# Reading a Nanobody Interface: Loops Against an Acidic Helical Face

The problem at this site is a mixed one. The target shows the binder a helical surface rich in acids, with oily side chains set among them. A good binder has to answer the negative charge and also cover the grease, and one loop may have to do both within a few residues.

The target is a YozE SAM-like domain-containing protein, known from a marine sediment metagenome. The binder is a nanobody, a single antibody domain that makes contact mostly through three loops: CDR1, CDR2 and CDR3. Residues are numbered sequentially along each chain, not by an antibody scheme.

Target sequence: MRTKYTEDFEMFWKNWPGRYNPDGPARKVGKRDAFEIWKTMDDEDRQDAISVLERVSYIGTKYLPDAHRWLKRRMWEDCLKT

Starting nanobody: QVQLQESGGGLVMTGGSLRLSCAVSGRPILGWTIAWFRQAPGKEREFVSGMIILTKSTYSADSVKDRFTISRDKTKNTVYLQMNSLKPEDTAVYYCAAKPLKSRTVSTKPEDYDYWGQGTQVTVSS

Backbone model:
Amino acid sequence: MRTKYTEDFEMFWKNWPGRYNPDGPARKVGKRDAFEIWKTMDDEDRQDAISVLERVSYIGTKYLPDAHRWLKRRMWEDCLKT
Amino acid sequence: QVQLQESGGGLVMTGGSLRLSCAVSGRPILGWTIAWFRQAPGKEREFVSGMIILTKSTYSADSVKDRFTISRDKTKNTVYLQMNSLKPEDTAVYYCAAKPLKSRTVSTKPEDYDYWGQGTQVTVSS
């Protein structure tokens, strides 16, 4: 069975930076795992996570976790403080 | 949780220009769809122009699409409506409104928007 991702999650995923890859597109892994966390979030949390995506992209370091870990740890809250 | 404040309205002659601002506080605007509506006396509130902030995708009513431009400044958490070639029929109270990003479509229905500003008057004289 194919996972049917919601439109807001697809926009989040498309804009998630992934790991820098000098030889091609940024590497993104764990889309289904990230969606499983996404499904548990309320609307406010989802909007807050989207709201900080440009700040996440700006950091662009090897210390950026995969999207599912970032969501599970509620890391968008740290970005909102600034 | 989200508060919107319009500014930039005023009196202008036909053919003139105004730029409206919608300052958003409480949350960064990137996760929202933000739209401008207007209401003339005795008429229903009507859609003017809107933007999906994340993607910069815009949609404008046919009556204004070649004269009005919606834009954003994320660092100021503000959305703008540049209104050019103004006509007397553009006279109205202009409102900005916000809804959570859930779709790639800019809704034109006022009832779909959760948060509203208090409005700013635009008057276009002959």

Every structure and every binding outcome here comes from computer prediction; nothing has been measured.

## The starting interface

In the starting model, CDR1 lies along the target's E44, D48 and S51. Binder R27 pairs its positive charge with E44 and D48, while P28 and G31 each make a backbone hydrogen bond to S51. P28 also touches L80, and L30 rests on S51 and E54.

CDR2 contributes L54, which sits among the target's M11, N15 and I50. In CDR3, P100 covers Q47, L101 reaches M11 and I50, K102 pairs with D43, and R104 lies against M11. Framework residues R72 and K74 both pair with E54.

Each variant below is compared with the current lead, which at first is this starting design.

## CDR1, CDR2 and CDR3 around S51 and M11

We begin at the charged end of CDR1 with R27H. Swapped into the current lead, this substitution is predicted to impair binding, so the lead stays. R27 pairs with E44 and D48; for H27 the model finds no placement we can trust. A likely reason is charge: histidine is mostly neutral at ordinary pH, so it answers two acids less well than arginine.

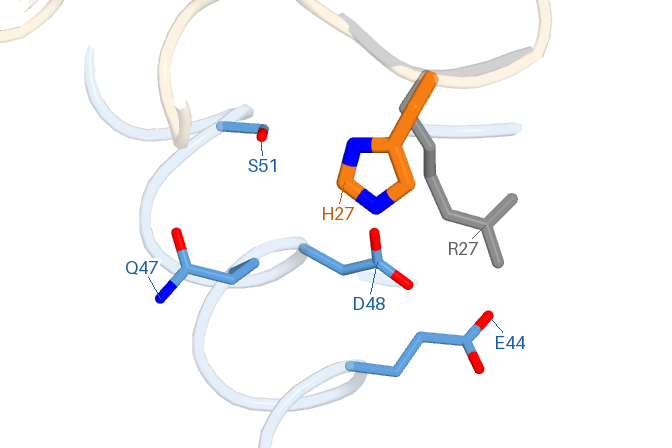
R27H, with the old side chain in gray, the new one in orange and target residues E44, Q47, D48 and S51 in blue; the variant is laid onto the earlier design's pose. Only one of the repeated predictions is pictured each time, with dashes for its possible hydrogen bonds; only those that persist from model to model count as bonds in the text.

Next comes S103Y, in CDR3. Against the current lead, this variant loses on predicted affinity and is set aside. S103 sits at the edge of the contact, only just reaching the target's E7 and M11. The model is unsure where Y103 goes; perhaps a large ring simply has too little room beside those residues.

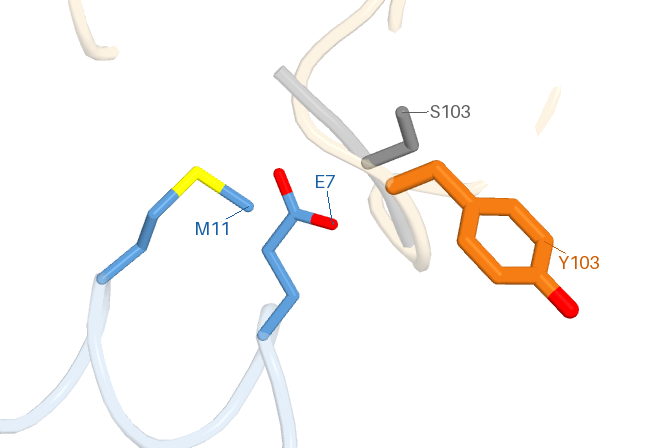
S103Y near target residues E7 and M11, with the variant laid onto the earlier design's pose.

Back in CDR1, we try L30H. Judged against the current lead, this variant's predicted hold on the target is looser, and the lead is unchanged. L30 lies against the target's S51 and E54, whereas H30 has no reliable pose. The substitution trades an oily side chain for a polar ring, which may suit this spot less well.

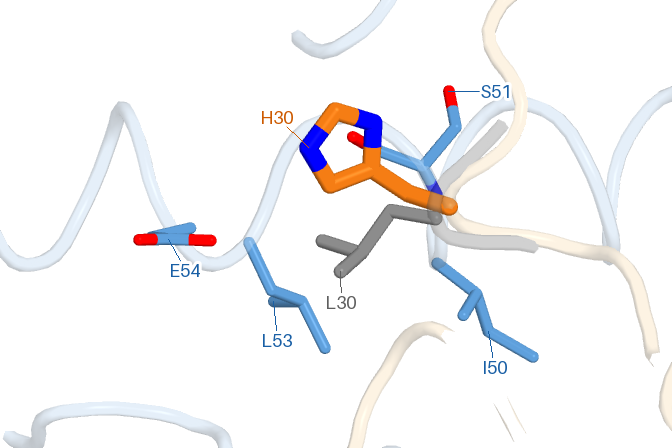
L30H beside target residues I50, S51, L53 and E54.

In CDR2, the substitution is L54F. So here's the deal with this variant: it is predicted to bind the target worse, and we keep the lead. L54 nestles among the target's M11, N15 and I50. Phenylalanine is just as oily, so greasiness is not the obvious problem. Its bulkier, flatter shape may be, though the uncertain pose can't confirm that.

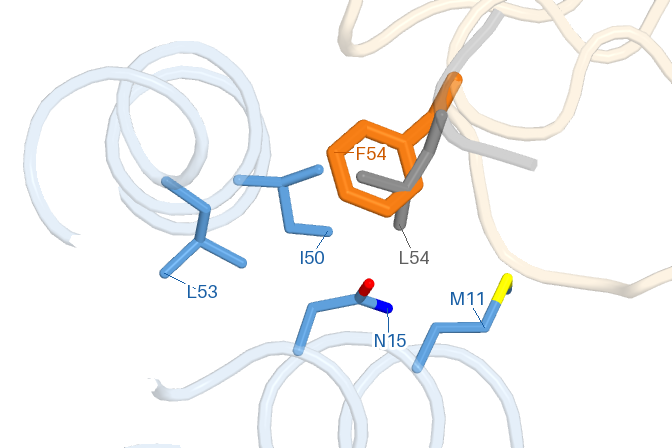
L54F among target residues M11, N15, I50 and L53.

Then G31E, in the middle of CDR1. With this substitution, the binder is expected to grip the target worse, so it is not carried forward. G31 offers only backbone, which hydrogen-bonds to the target's S51. The model does not settle on a position for E31. Glutamate brings both bulk and a negative charge to a surface already full of acids, and either could hurt.

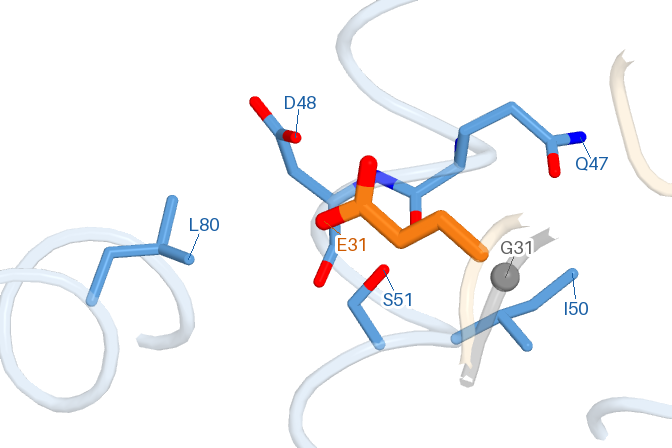
G31E near target residues Q47, D48, I50, S51 and L80, with the variant laid onto the earlier design's pose.

## The L101 and K102 pair in CDR3

Now L101E. Swapped into the current lead, it is predicted to impair binding, and the lead holds its place. L101 covers the target's M11 and I50, and its backbone hydrogen-bonds to Q47. No dependable contacts emerge for E101. The simplest inference is that a charged side chain is a poor partner for two oily ones.

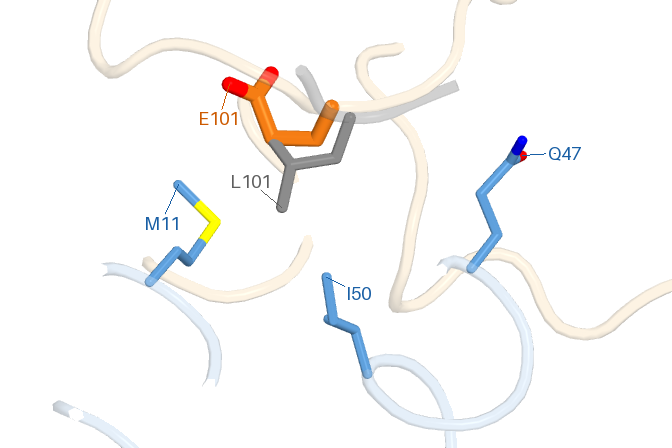
L101E facing target residues M11, Q47 and I50.

Its neighbor gives us the reverse exchange, K102L, charge for grease. Against the current lead, this variant loses on predicted affinity and is dropped. K102 forms a salt bridge with the target's D43. Leucine cannot make one, which probably accounts for the loss, though L102 itself is not confidently placed.

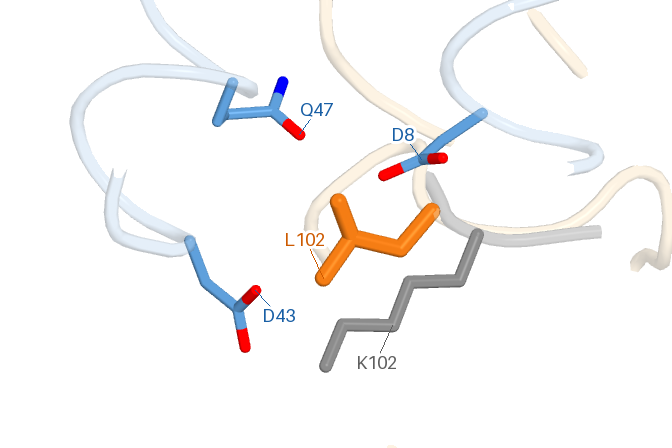
K102L near target residues D8, D43 and Q47.

## CDR1 beside S51 and L53

We return to CDR1 for P28L. Judged against the current lead, this variant's predicted hold on the target is firmer, and it becomes the new lead. L28 keeps both the backbone hydrogen bond to the target's S51 and the contact with that residue, but gives up L80. Elsewhere, binder T55 now meets M11, while K74 no longer rests on E54. These mixed gains and losses don't fully explain the improvement.

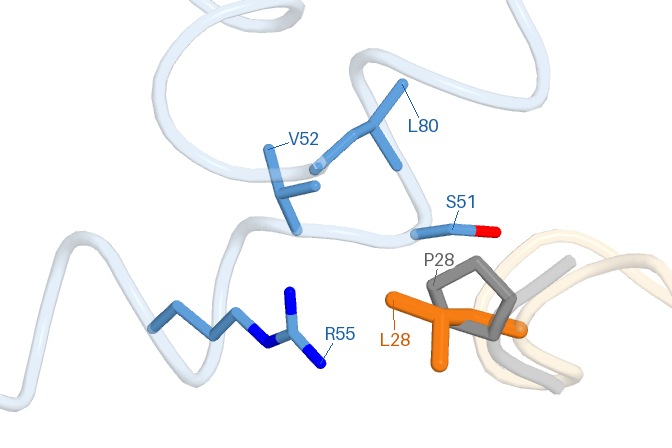
P28L beside target residues S51, V52, R55 and L80.

On this new background we test L30A. So here's the deal with this variant: it is predicted to bind the target worse, and the P28L design remains the lead. L30 now reaches the target's S51, L53 and E54; A30 keeps only S51. T55 also loses its contact with M11. Alanine is probably too short to cover what leucine covers.

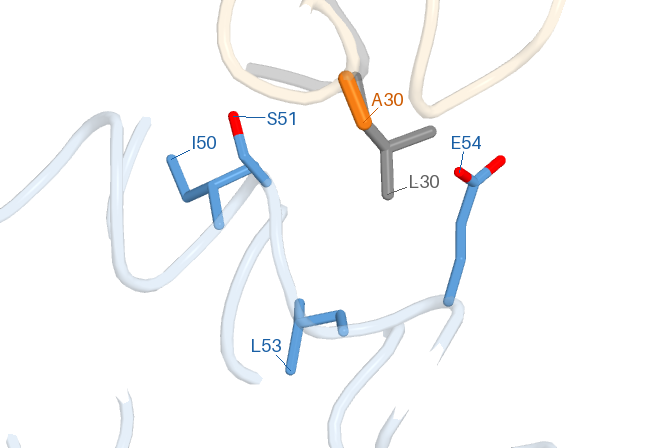
L30A beside target residues I50, S51, L53 and E54.

If alanine is small, L30W goes the other way. With this substitution, the binder is expected to grip the target far worse, and the lead stands. The contacts to S51, L53 and E54 give way to a pose too uncertain to read. Tryptophan is oily but much larger than leucine, so crowding is a reasonable suspicion.

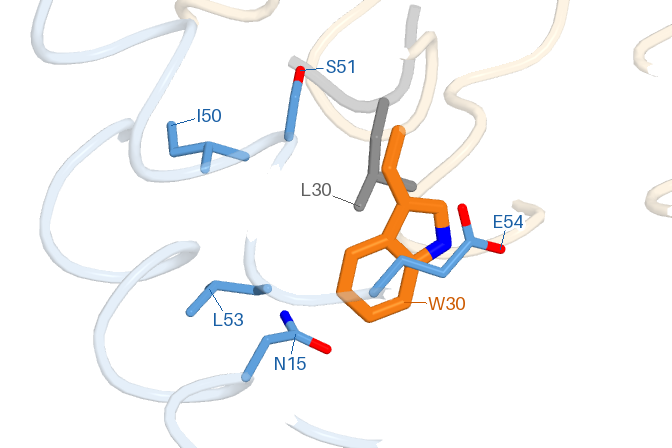
L30W beside target residues N15, I50, S51, L53 and E54.

## CDR3 over Q47 and E7, with CDR1 alongside

At the start of the CDR3 contact we make P100Y. Swapped into the current lead, it is predicted to boost binding, and it is carried forward. P100 covers only the target's Q47; Y100 spreads over D43, E44 and Q47. The larger aromatic side chain plausibly earns its place through that wider coverage.

The surroundings shift too. L28's backbone now hydrogen-bonds to Q47, and W32 lies against the same residue. In exchange, L101 loses its backbone bond to Q47 and its contact with I50.

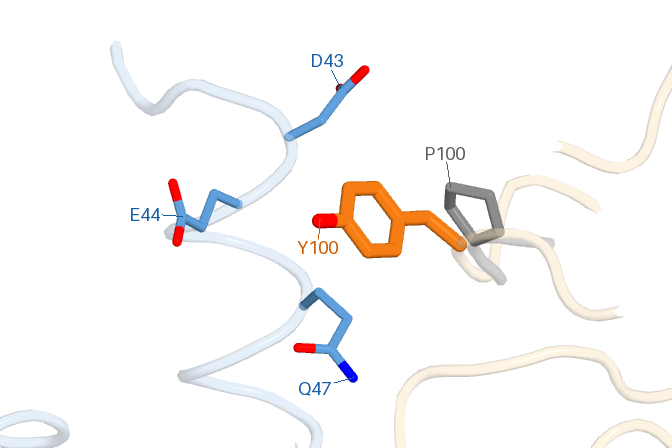
P100Y over target residues D43, E44 and Q47.

With Y100 in place, S103Y gets a second hearing. Against the current lead, this variant loses heavily on predicted affinity, so the lead is kept. In this background S103 hydrogen-bonds to the target's E7, a contact absent from the starting model. Y103 again lacks a trustworthy pose. Tyrosine also carries a hydroxyl, so its size is the likelier trouble.

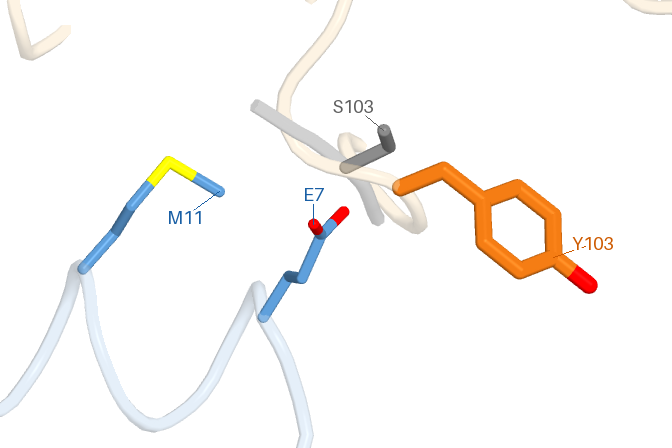
S103Y near target residues E7 and M11, with the variant laid onto the earlier design's pose.

Position 30 comes up once more, as L30N. Judged against the current lead, this variant's predicted hold on the target is looser, and L30 stays. N30 still touches S51 and gains a hydrogen bond to E54, but loses L53. L101 even recovers I50. The new polar contact apparently does not repay the lost oily one.

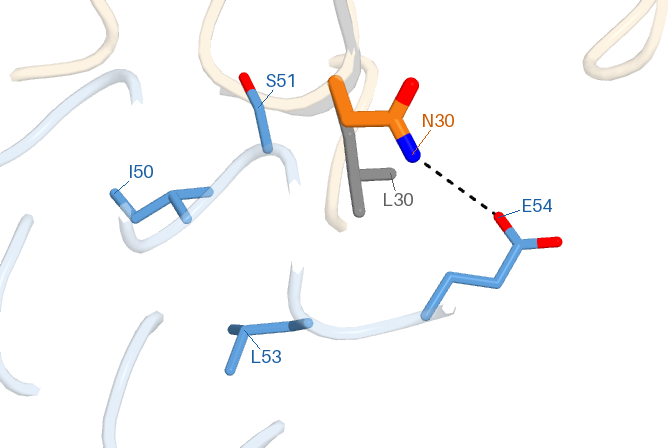
L30N beside target residues I50, S51, L53 and E54.

Then S103A, which pares the side chain down. So here's the deal with this variant: it is predicted to bind the target far worse, and it goes no further. S103 hydrogen-bonds to the target's E7; alanine has no hydroxyl to do so. That missing bond is the natural suspect, although A103 has no firm pose.

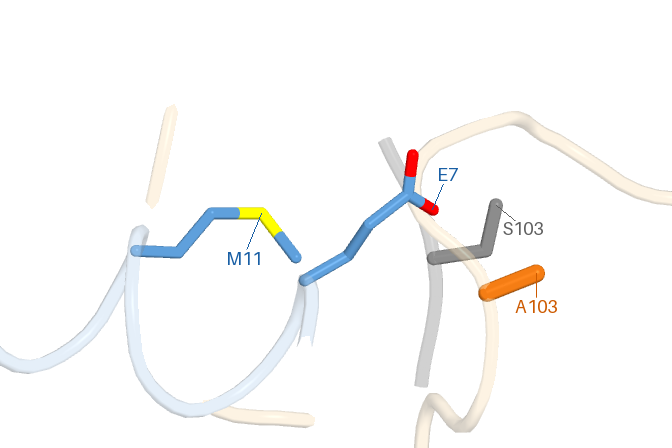
S103A near target residues E7 and M11, with the variant laid onto the earlier design's pose.

## W32, L28 and G31 in CDR1

W32M replaces a big aromatic with a slimmer, flexible side chain. With this substitution, the binder is expected to grip the target better, and it becomes the current lead. W32 lies against the target's Q47, which M32 hardly meets. Meanwhile, binder R104 gains a salt bridge with E7. That bond may help, but why a change at position 32 brings it about is not clear from the contacts.

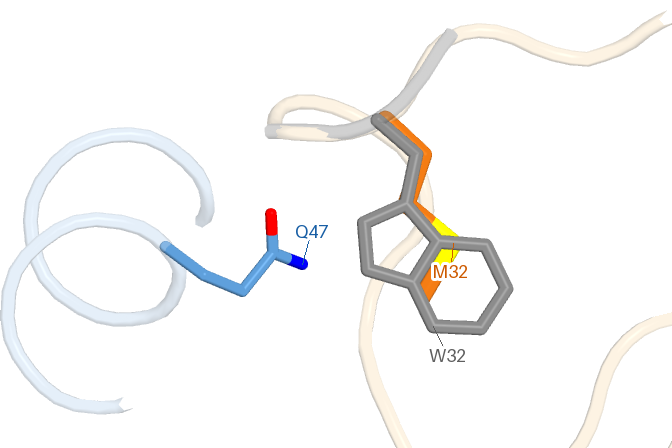
W32M near target residue Q47.

Next, L28Y. Swapped into the current lead, it is predicted to impair binding severely, so L28 is retained. Y28 keeps the backbone hydrogen bond to Q47 but trades S51 for R55, which it both touches and hydrogen-bonds. Y100 loses E44, and R104 loses its salt bridge with E7. The new contacts with R55 seem a poor exchange for those losses.

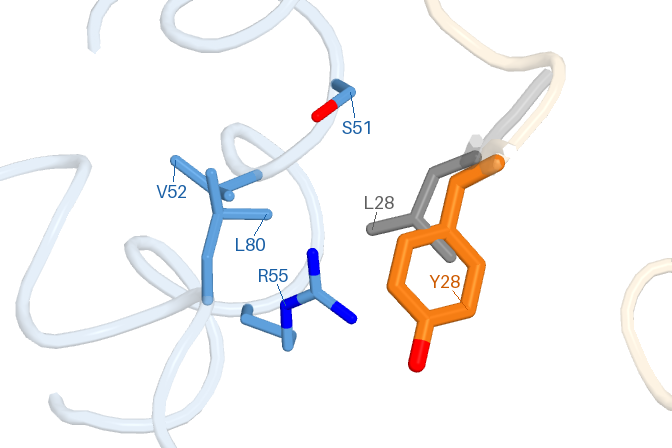
L28Y beside target residues S51, V52, R55 and L80.

And G31Y. Against the current lead, this variant loses on predicted affinity by a wide margin and is not adopted. G31 now only skims the target's Q47, I50 and S51, and Y31 is not placed with confidence. The likely objection is bulk, where glycine has almost none.

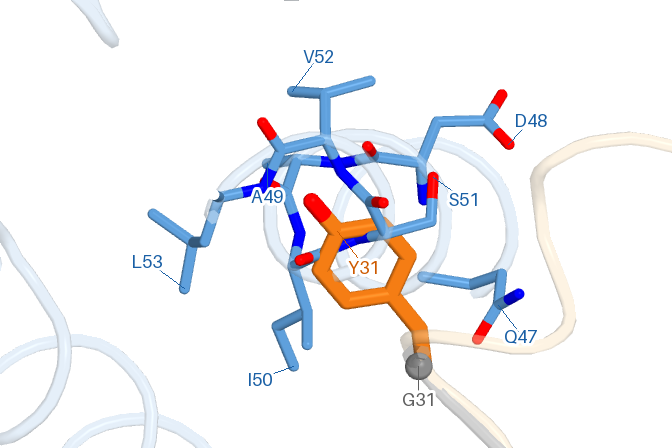
G31Y near target residues Q47, D48, A49, I50, S51, V52 and L53, with the variant laid onto the earlier design's pose.

## The finished interface

The best design overall is the W32M variant, which carries P28L, P100Y and W32M together. It is predicted to bind far better than the starting nanobody, and its modelled interface is a confident one.

Final nanobody: QVQLQESGGGLVMTGGSLRLSCAVSGRLILGMTIAWFRQAPGKEREFVSGMIILTKSTYSADSVKDRFTISRDKTKNTVYLQMNSLKPEDTAVYYCAAKYLKSRTVSTKPEDYDYWGQGTQVTVSS

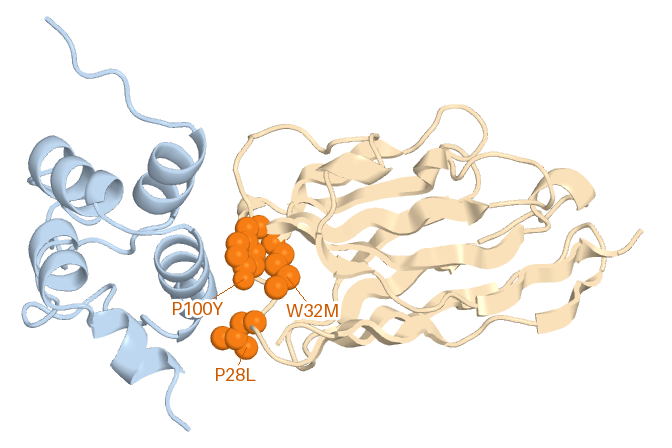
The whole final complex, with the target in pale blue, the binder in pale orange and the side chains that differ from the start as orange spheres.

## What this target wants from a binder

The predictions favor positive charge where the target is acidic: R27 facing E44 and D48, K102 facing D43, R72 facing E54, and R104 facing E7. Of these, only R27 and K102 are tested, by one substitution each.

Between the acids, they favor oily side chains of the right size. L30 covers S51, L53 and E54, and histidine, alanine, tryptophan and asparagine all do worse there. L54 is preferred to phenylalanine beside M11 and I50, and L101 to glutamate over M11. At position 28, leucine is favored over both proline and tyrosine.

Y100 suits a broad aromatic reach across D43, E44 and Q47. S103 calls for something small that can hydrogen-bond to E7, since both tyrosine and alanine lose. G31 is best left bare, and methionine is preferred to tryptophan at position 32, for reasons the contacts leave open.

What to avoid, then, is bulk at G31 and S103, negative charge at G31 and L101, and giving up L30's oily contact for a polar one.